A minibinder against a bacterial ribosomal protein acetyltransferase

The binder covered a helical patch of mixed nonpolar and polar side chains on bacterial [ribosomal protein bS18]-alanine N-acetyltransferase. All structures and binding effects here were predicted, and experiments might show something different.

Target sequence: MKIEICKMQIKDLQKVLDIEKELFSEPWSAKMFVEKIINHESYVLQKSDEQEIIGYICGWKINDEFEITNLGIRKQFQRQGFGKILVEHLIKKVKNENCKIFFLEVRENNFAAQKLYEKLGFKVIGIREEYYNNPKENAVVMRLRLTENDSIYD

Starting binder, 88 residues: SRREERELLERWREAYIAAMAYMVDLLAAGANPEEIREEAREAFEEALRRAERARSREELFEIFRELVERFFGRLPPRSQRFFADLLS

Computed backbone of the complex, before any changes:
């Protein structure tokens, strides 16, 4: 299976929204994704030969830090390393723009995502009480701080 | 800065033009009569000329809104929801 990462485009959005609604109880709107396409960072991971979208990642720069706002992998492609591929791509892209601090929020009971981010070097730095709805749930705040010797993101 | 504002406007221009082109592609791929598909392409060409001359994000949005509203009922229901969200 050949895969590629591409900048997210308007033509991708109906498929991205299908994935978003499959995965999250409070999905982002098309307008929210368009904002990331226009002003910030957004990418899709797709099969090269079919252009089937496997997943997507979005985020934005806030001063010298970068927030990852969305990471979605279609259920049939989960736990195959695709989330790691997307996060690594985004970090490499943004690192070249002199940004070395990355952070995100994740549901407290989403242990799979937390393990993914921990393997990538993110560490828990806090809790946001009752941050999520449907169901109401705390968010774990995680942060990655790149060092000059962090070769995994060269 | 003036440069940063111009660059942002160009990104909005590209996004609105891409959204309009996508809508026309959906109309062409649907079960619409050839007359409707031709009307949509002609309308898009006019919208494109206007968008290329637009000097604000507000002008770009208005051009986009007019085109979407003109063909809204010809779109499949999931596409209608998509474009309605973009207009909100």
């Amino acid at each position: 299976m050949k895969i590629e990462i591409c900048k997210m485009q308007i033509k991708d959005l109906q498929k991205v929204l299908d994935i978003e609604k499959e995965l999250f109880s409070e999905p982002w709107s098309a307008k929210m994704f368009v904002e990331k396409i226009i002003n910030h960072e957004s990418y899709v991971l797709q099969k090269s030969d079919e252009q089937e979208i496997i997943g997507y990642i979005c985020g934005w720069k806030i001063n010298d830090e970068f927030e990852i706002t969305n990471l979605g992998i279609r259920k049939q492609f989960q736990r195959q390393g695709f989330g790691k591929i997307l996060v690594e791509h985004l970090i490499k892209k943004v690192k070249n723009e002199n940004c070395k601090i990355f952070f995100l929020e994740v549901r407290e009971n989403n242990f799979a995502a937390q393990k993914l981010y921990e393997k990538l070097g993110f560490k828990v730095i806090g809790i946001r009480e009752e941050y999520y709805n449907n169901p109401k749930e705390n968010a774990v705040v995680m942060r990655l701080r790149l060092t000059e010797n962090d070769s995994i993101y060269d | 800065s003036r440069r940063e504002e111009r660059e942002l406007l160009e990104r909005w221009r590209e996004a609105y033009i891409a959204a309009m082109a996508y809508m026309v592609d959906l109309l062409a791929a649907g079960a619409n009569p050839e007359e409707i598909r031709e009307e949509a392409r002609e309308a898009f060409e006019e919208a494109l000329r206007r968008a290329e001359r637009a000097r604000s994000r507000e002008e770009l949005f208005e051009i986009f809104r007019e085109l979407v509203e003109r063909f809204f009922g010809r779109l499949p229901p999931r596409s209608q929801r998509f474009f309605a969200d973009l207009l909100s």

From the binder's helix 1, R11, W12 and A15 met target I38, while Y22 reached target K11 and Q14. From helix 4, R78, S79 and F82 gathered around target Q14, and D85 and L86 lay against target A30. Each mutant was made from the best design so far, the current lead, and compared with it.

The first mutant changed R to N at position 78 and L to V at position 86. R78 had formed a salt bridge with target D18 and hydrogen bonds with target Q14, and L86 had rested on target A30. The pair underperformed in silico and was dropped. It could not be placed reliably on the target. Lost charge and shorter reach were plausible causes, but neither change was tested alone.

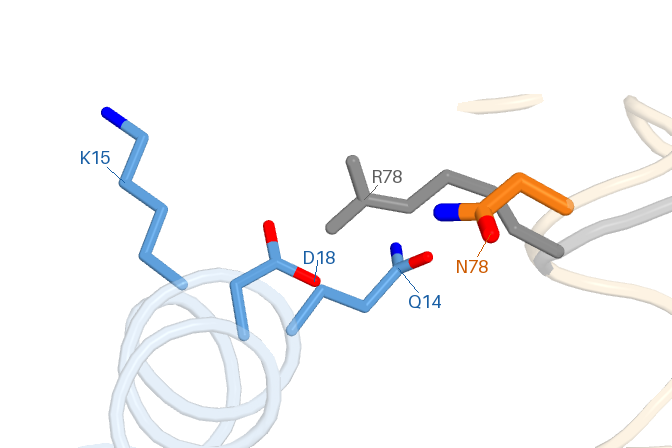
R to N at position 78, overlaid on the earlier pose, with the old side chain gray, the new one orange and target Q14, K15 and D18 blue. Dashes in these pictures mark polar contacts in a single prediction; the discussion ignores those that don't recur across predictions.

Next came E to R at position 42, in helix 2, and R to E at position 81, in helix 4. Neither old residue had a persistent target contact. Predicted affinity increased, and this mutant became the current lead. The new residues also lacked persistent contacts, and binder R78 lost its hydrogen bond to the backbone of target Q14, so the contacts did not explain the gain.

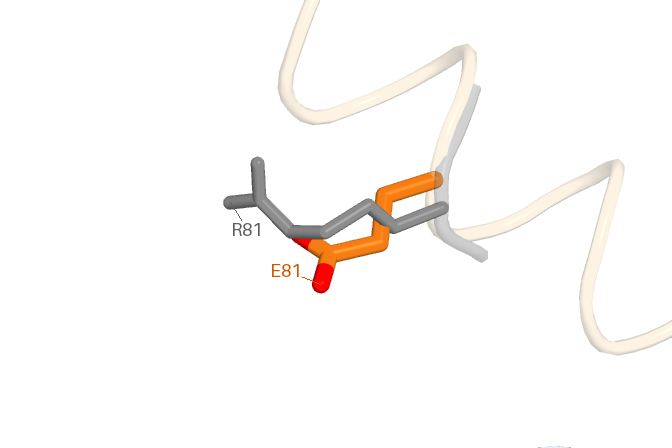
R to E at position 81, with no target residue near enough to draw.

Changing L to H at position 86 replaced the leucine lying against target A30. This was predicted to diminish binding greatly, and leucine stayed. No dependable binding geometry emerged. A rigid, polar ring probably suited this nonpolar contact poorly.

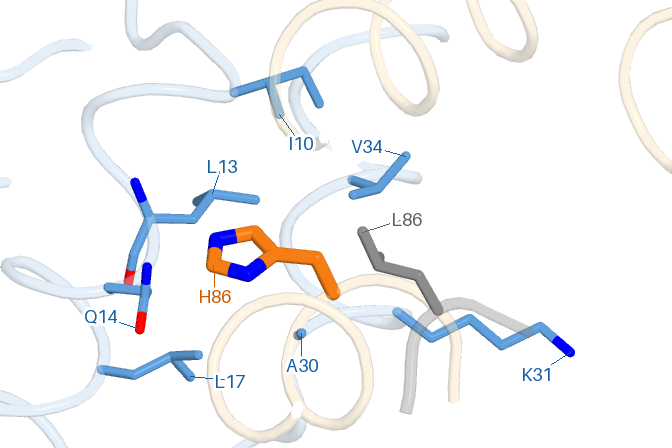
L to H at position 86, overlaid on the earlier pose near target I10, A30 and V34.

Another mutant combined W to F at position 12 with R to S at position 78. In the current lead, W12 covered target V34 and I38, and R78 paired with target D18. The mutant was expected to be a weaker binder and was set aside. F12 kept only I38, while S78 merely grazed target Q14. Either the reduced nonpolar cover or the missing salt bridge could have been responsible.

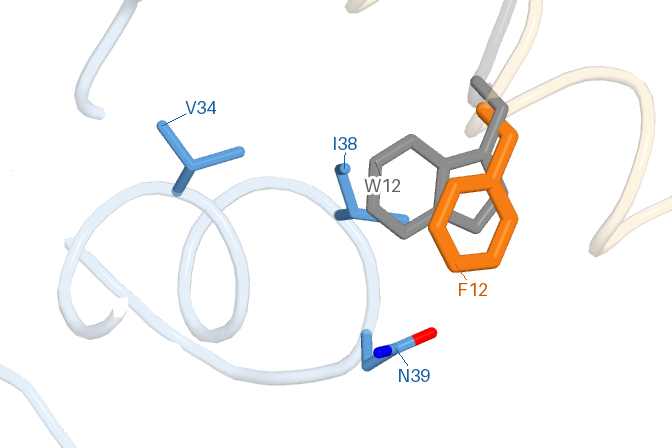
W to F at position 12, beside target V34, I38 and N39.

The change of F to H at position 82 altered a helix 4 ring seated among target L13, Q14, L17 and A30. Predicted affinity decreased sharply, and the change was rejected. The mutant's placement was uncertain. Histidine, smaller and more polar, likely made a poor partner for the target's leucines.

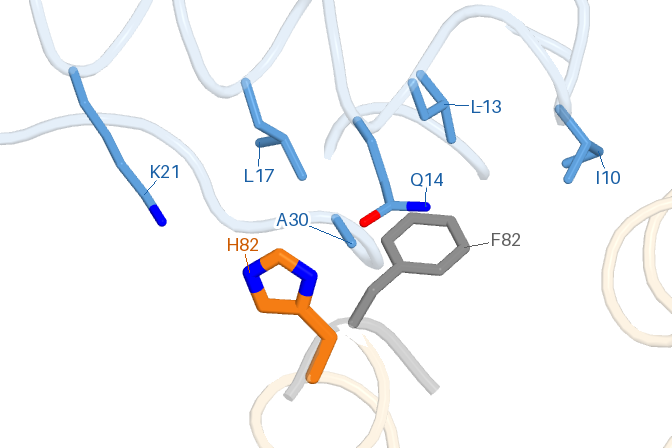
F to H at position 82, overlaid on the earlier pose among target L13, Q14, L17 and A30.

At the same site, F to Y at position 82 added a hydroxyl to the ring facing those leucines. It was computed to be highly unfavorable, so phenylalanine remained. Again there was no reliable pose. Taken with histidine, this suggested a site intolerant of polar ring atoms, which are costly to bury without a hydrogen-bond partner.

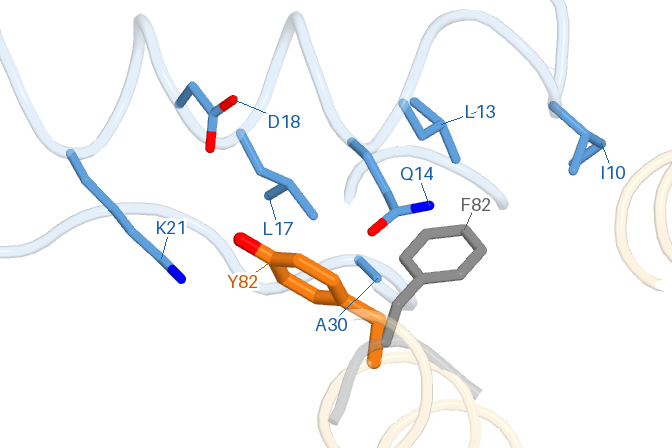
F to Y at position 82, overlaid on the earlier pose near target L13, Q14, L17 and D18.

In helix 1, L to F at position 8 came with A to I at position 18. L8 had brushed target N39, and A18 had sat against target I10. This mutant underperformed badly in silico and was discarded. Its contacts could not be assigned with confidence. Both side chains grew, so crowding at either site was possible.

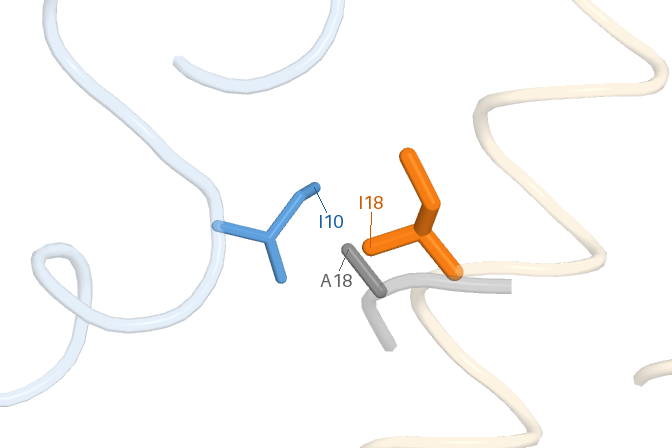
A to I at position 18, next to target I10.

Also in helix 1, A to F at position 15 enlarged a residue that had contacted target I38. The change was predicted to boost binding greatly and entered the current lead. F15 spanned target I10, V34 and I38, and binder F82 gained contact with I10, although binder D85 and L86 eased away from target A30. The ring probably covered a hydrophobic patch that alanine's methyl group had left largely open.

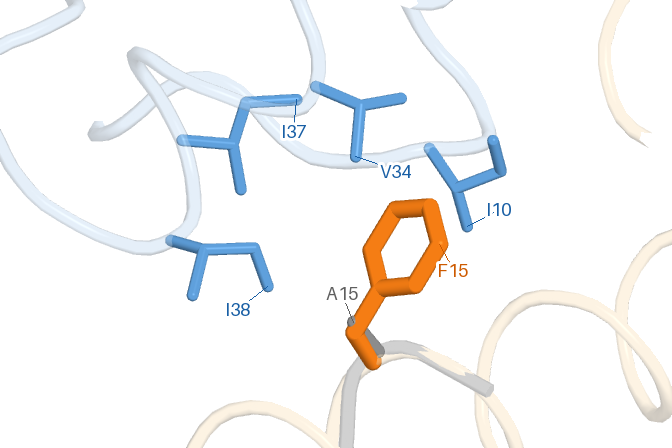
A to F at position 15, among target I10, V34, I37 and I38.

The next change was S to N at position 79, in helix 4, where serine by then only skimmed target Q14. The result was expected to be a much weaker binder and was not kept. It had no trustworthy placement. Asparagine can form hydrogen bonds too, so its greater bulk or different geometry may have been the difficulty.

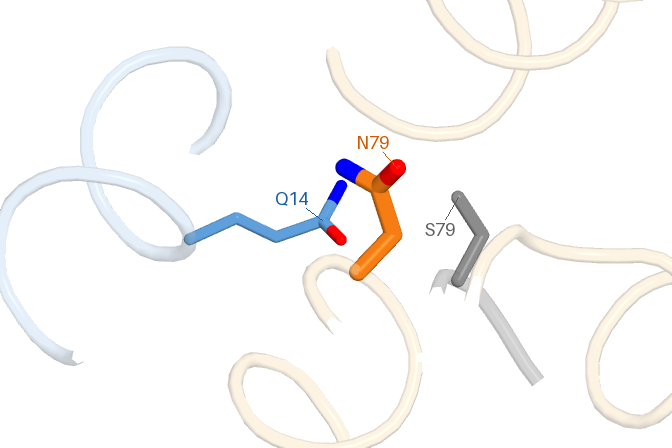
S to N at position 79, overlaid on the earlier pose beside target Q14.

In helix 2, R to K at position 37 accompanied E to R at position 38. Neither original residue had consistently touched the target. Predicted affinity decreased steeply, and the current lead stood. The replacements made no lasting contact either, but binder R78 lost its salt bridge to target D18. That loss may have mattered, though the contacts did not reveal how it arose.

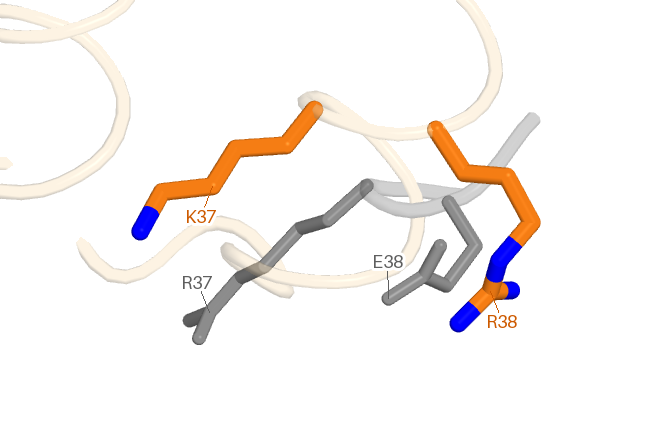
R to K at position 37 and E to R at position 38, with the old binder overlaid on the new pose and no target residue near enough to draw.

Changing L to I at position 26 swapped isomers at a helix 1 site in glancing contact with target Q14. Predicted affinity was essentially unchanged, and leucine was retained. Isoleucine touched Q14 just as lightly, while binder D85 regained contact with target A30. So marginal a site was probably indifferent to the shift in branching.

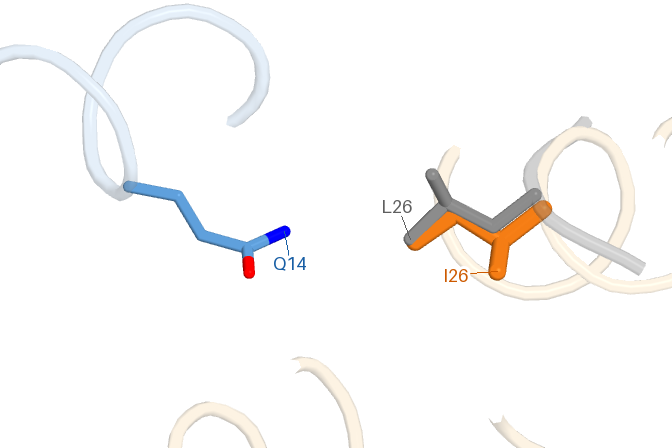
L to I at position 26, beside target Q14.

With L to A at position 86, the binder lost most of a side chain that now lightly touched target I10, A30 and V34. This was computed to be strongly unfavorable and was not carried forward. No reliable complex was obtained. Alongside histidine and the paired valine change, it suggested that leucine's size and nonpolar character mattered more than its faint contacts implied.

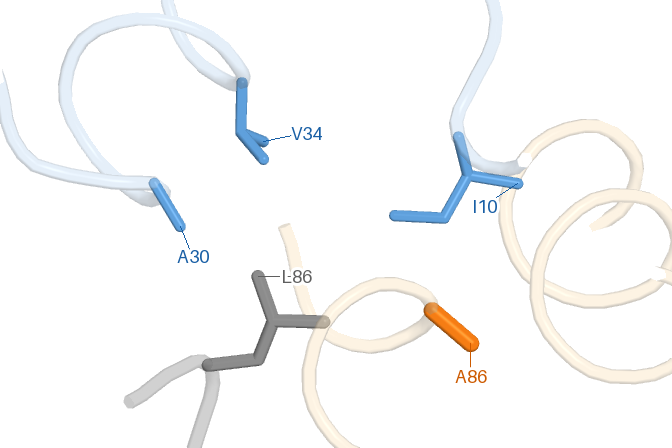
L to A at position 86, overlaid on the earlier pose near target I10, A30 and V34.

Another pairing was Y to S at position 22 and E to A at position 81. Y22 had lain across target I10 and K11 and hydrogen-bonded to target Q14, whereas E81 just reached target K21. Together they were predicted to diminish binding severely, and both were dropped. Neither new residue held a target contact, though binder D85 settled against target A30. Losing tyrosine's ring and hydroxyl seemed the likelier cause, but that change was not isolated.

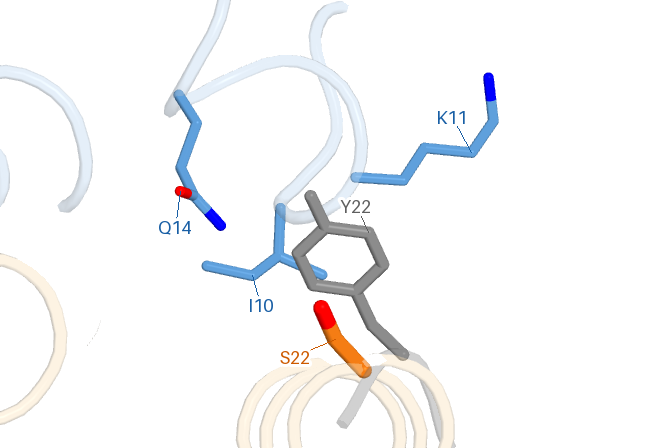
Y to S at position 22, with target I10, K11 and Q14.

Then L to K at position 8 was combined with A to F at position 19, both in helix 1. L8 had grazed target I38 and N39, and A19 had grazed target I10. The mutant underperformed by a wide margin in silico, leaving the current lead in place. K8 brushed only N39. F19 pressed against I10 and binder L86 regained target A30, but binder F82 lost its close contact with both. The added ring may have displaced F82, although lysine could also have contributed.

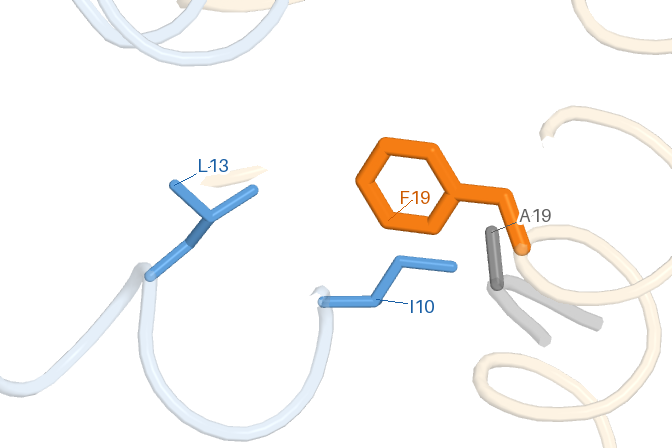
A to F at position 19, near target I10 and L13.

The change of E to Q at position 14, in helix 1, came with F to K at position 72, in helix 3. Neither old residue had engaged the target steadily. This mutant outperformed the current lead in silico and replaced it. The new side chains also lacked lasting contacts. Binder S79 gained a hydrogen bond to target Q14, while binder D85 lost one to the backbone of target A30, an exchange that did not clearly explain the improvement.

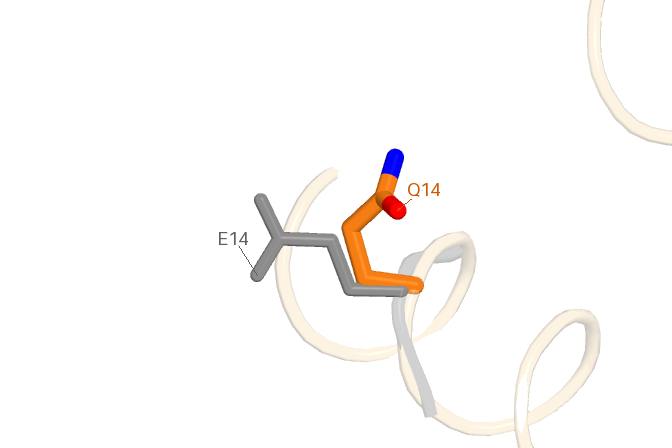
E to Q at binder position 14, with no target residue near enough to draw.

That mutant was the best design overall: SRREERELLERWRQFYIAAMAYMVDLLAAGANPEEIREEARRAFEEALRRAERARSREELFEIFRELVERFKGRLPPRSQEFFADLLS

It carried E to Q at position 14, A to F at position 15, E to R at position 42, F to K at position 72 and R to E at position 81. Its interface was modelled with confidence, and it was expected to be a far stronger binder than the starting design.

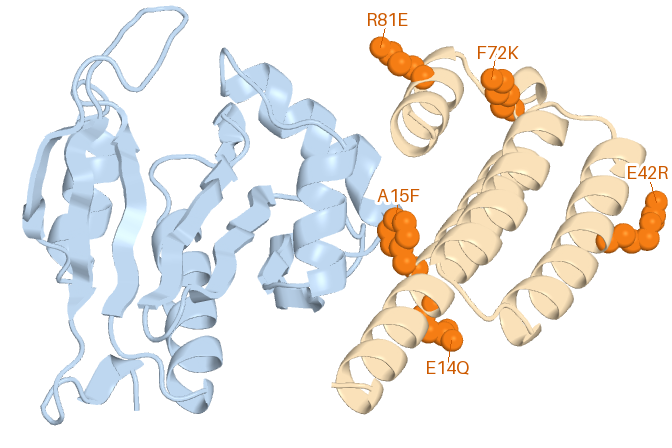
The final complex, with the target pale blue, the binder pale orange and side chains differing from the start as orange spheres.

For this target, the predictions favored a nonpolar, aromatic center: binder W12 and F15 over target V34 and I38, F15 also reaching target I10, and binder F82 against target I10, L13, Q14 and L17. Around it they favored matched polar groups, with binder Y22 and a small S79 hydrogen-bonding to target Q14 and a long, positive R78 pairing with target D18. Binder R11 and S88 added hydrogen bonds to target I38 and K31, respectively, but were never varied.

The predictions argued against polar rings at binder position 82, alanine or histidine in place of L86, and asparagine at position 79. Less certainly, because the changes came in pairs, they disfavored shrinking positions 12, 22 and 78, enlarging 18 and 19, or altering 8, 37 and 38. Extra bulk was favored at position 15, where a phenylalanine could cover more of the target's hydrophobic surface while the neighboring aromatic residues kept their contacts.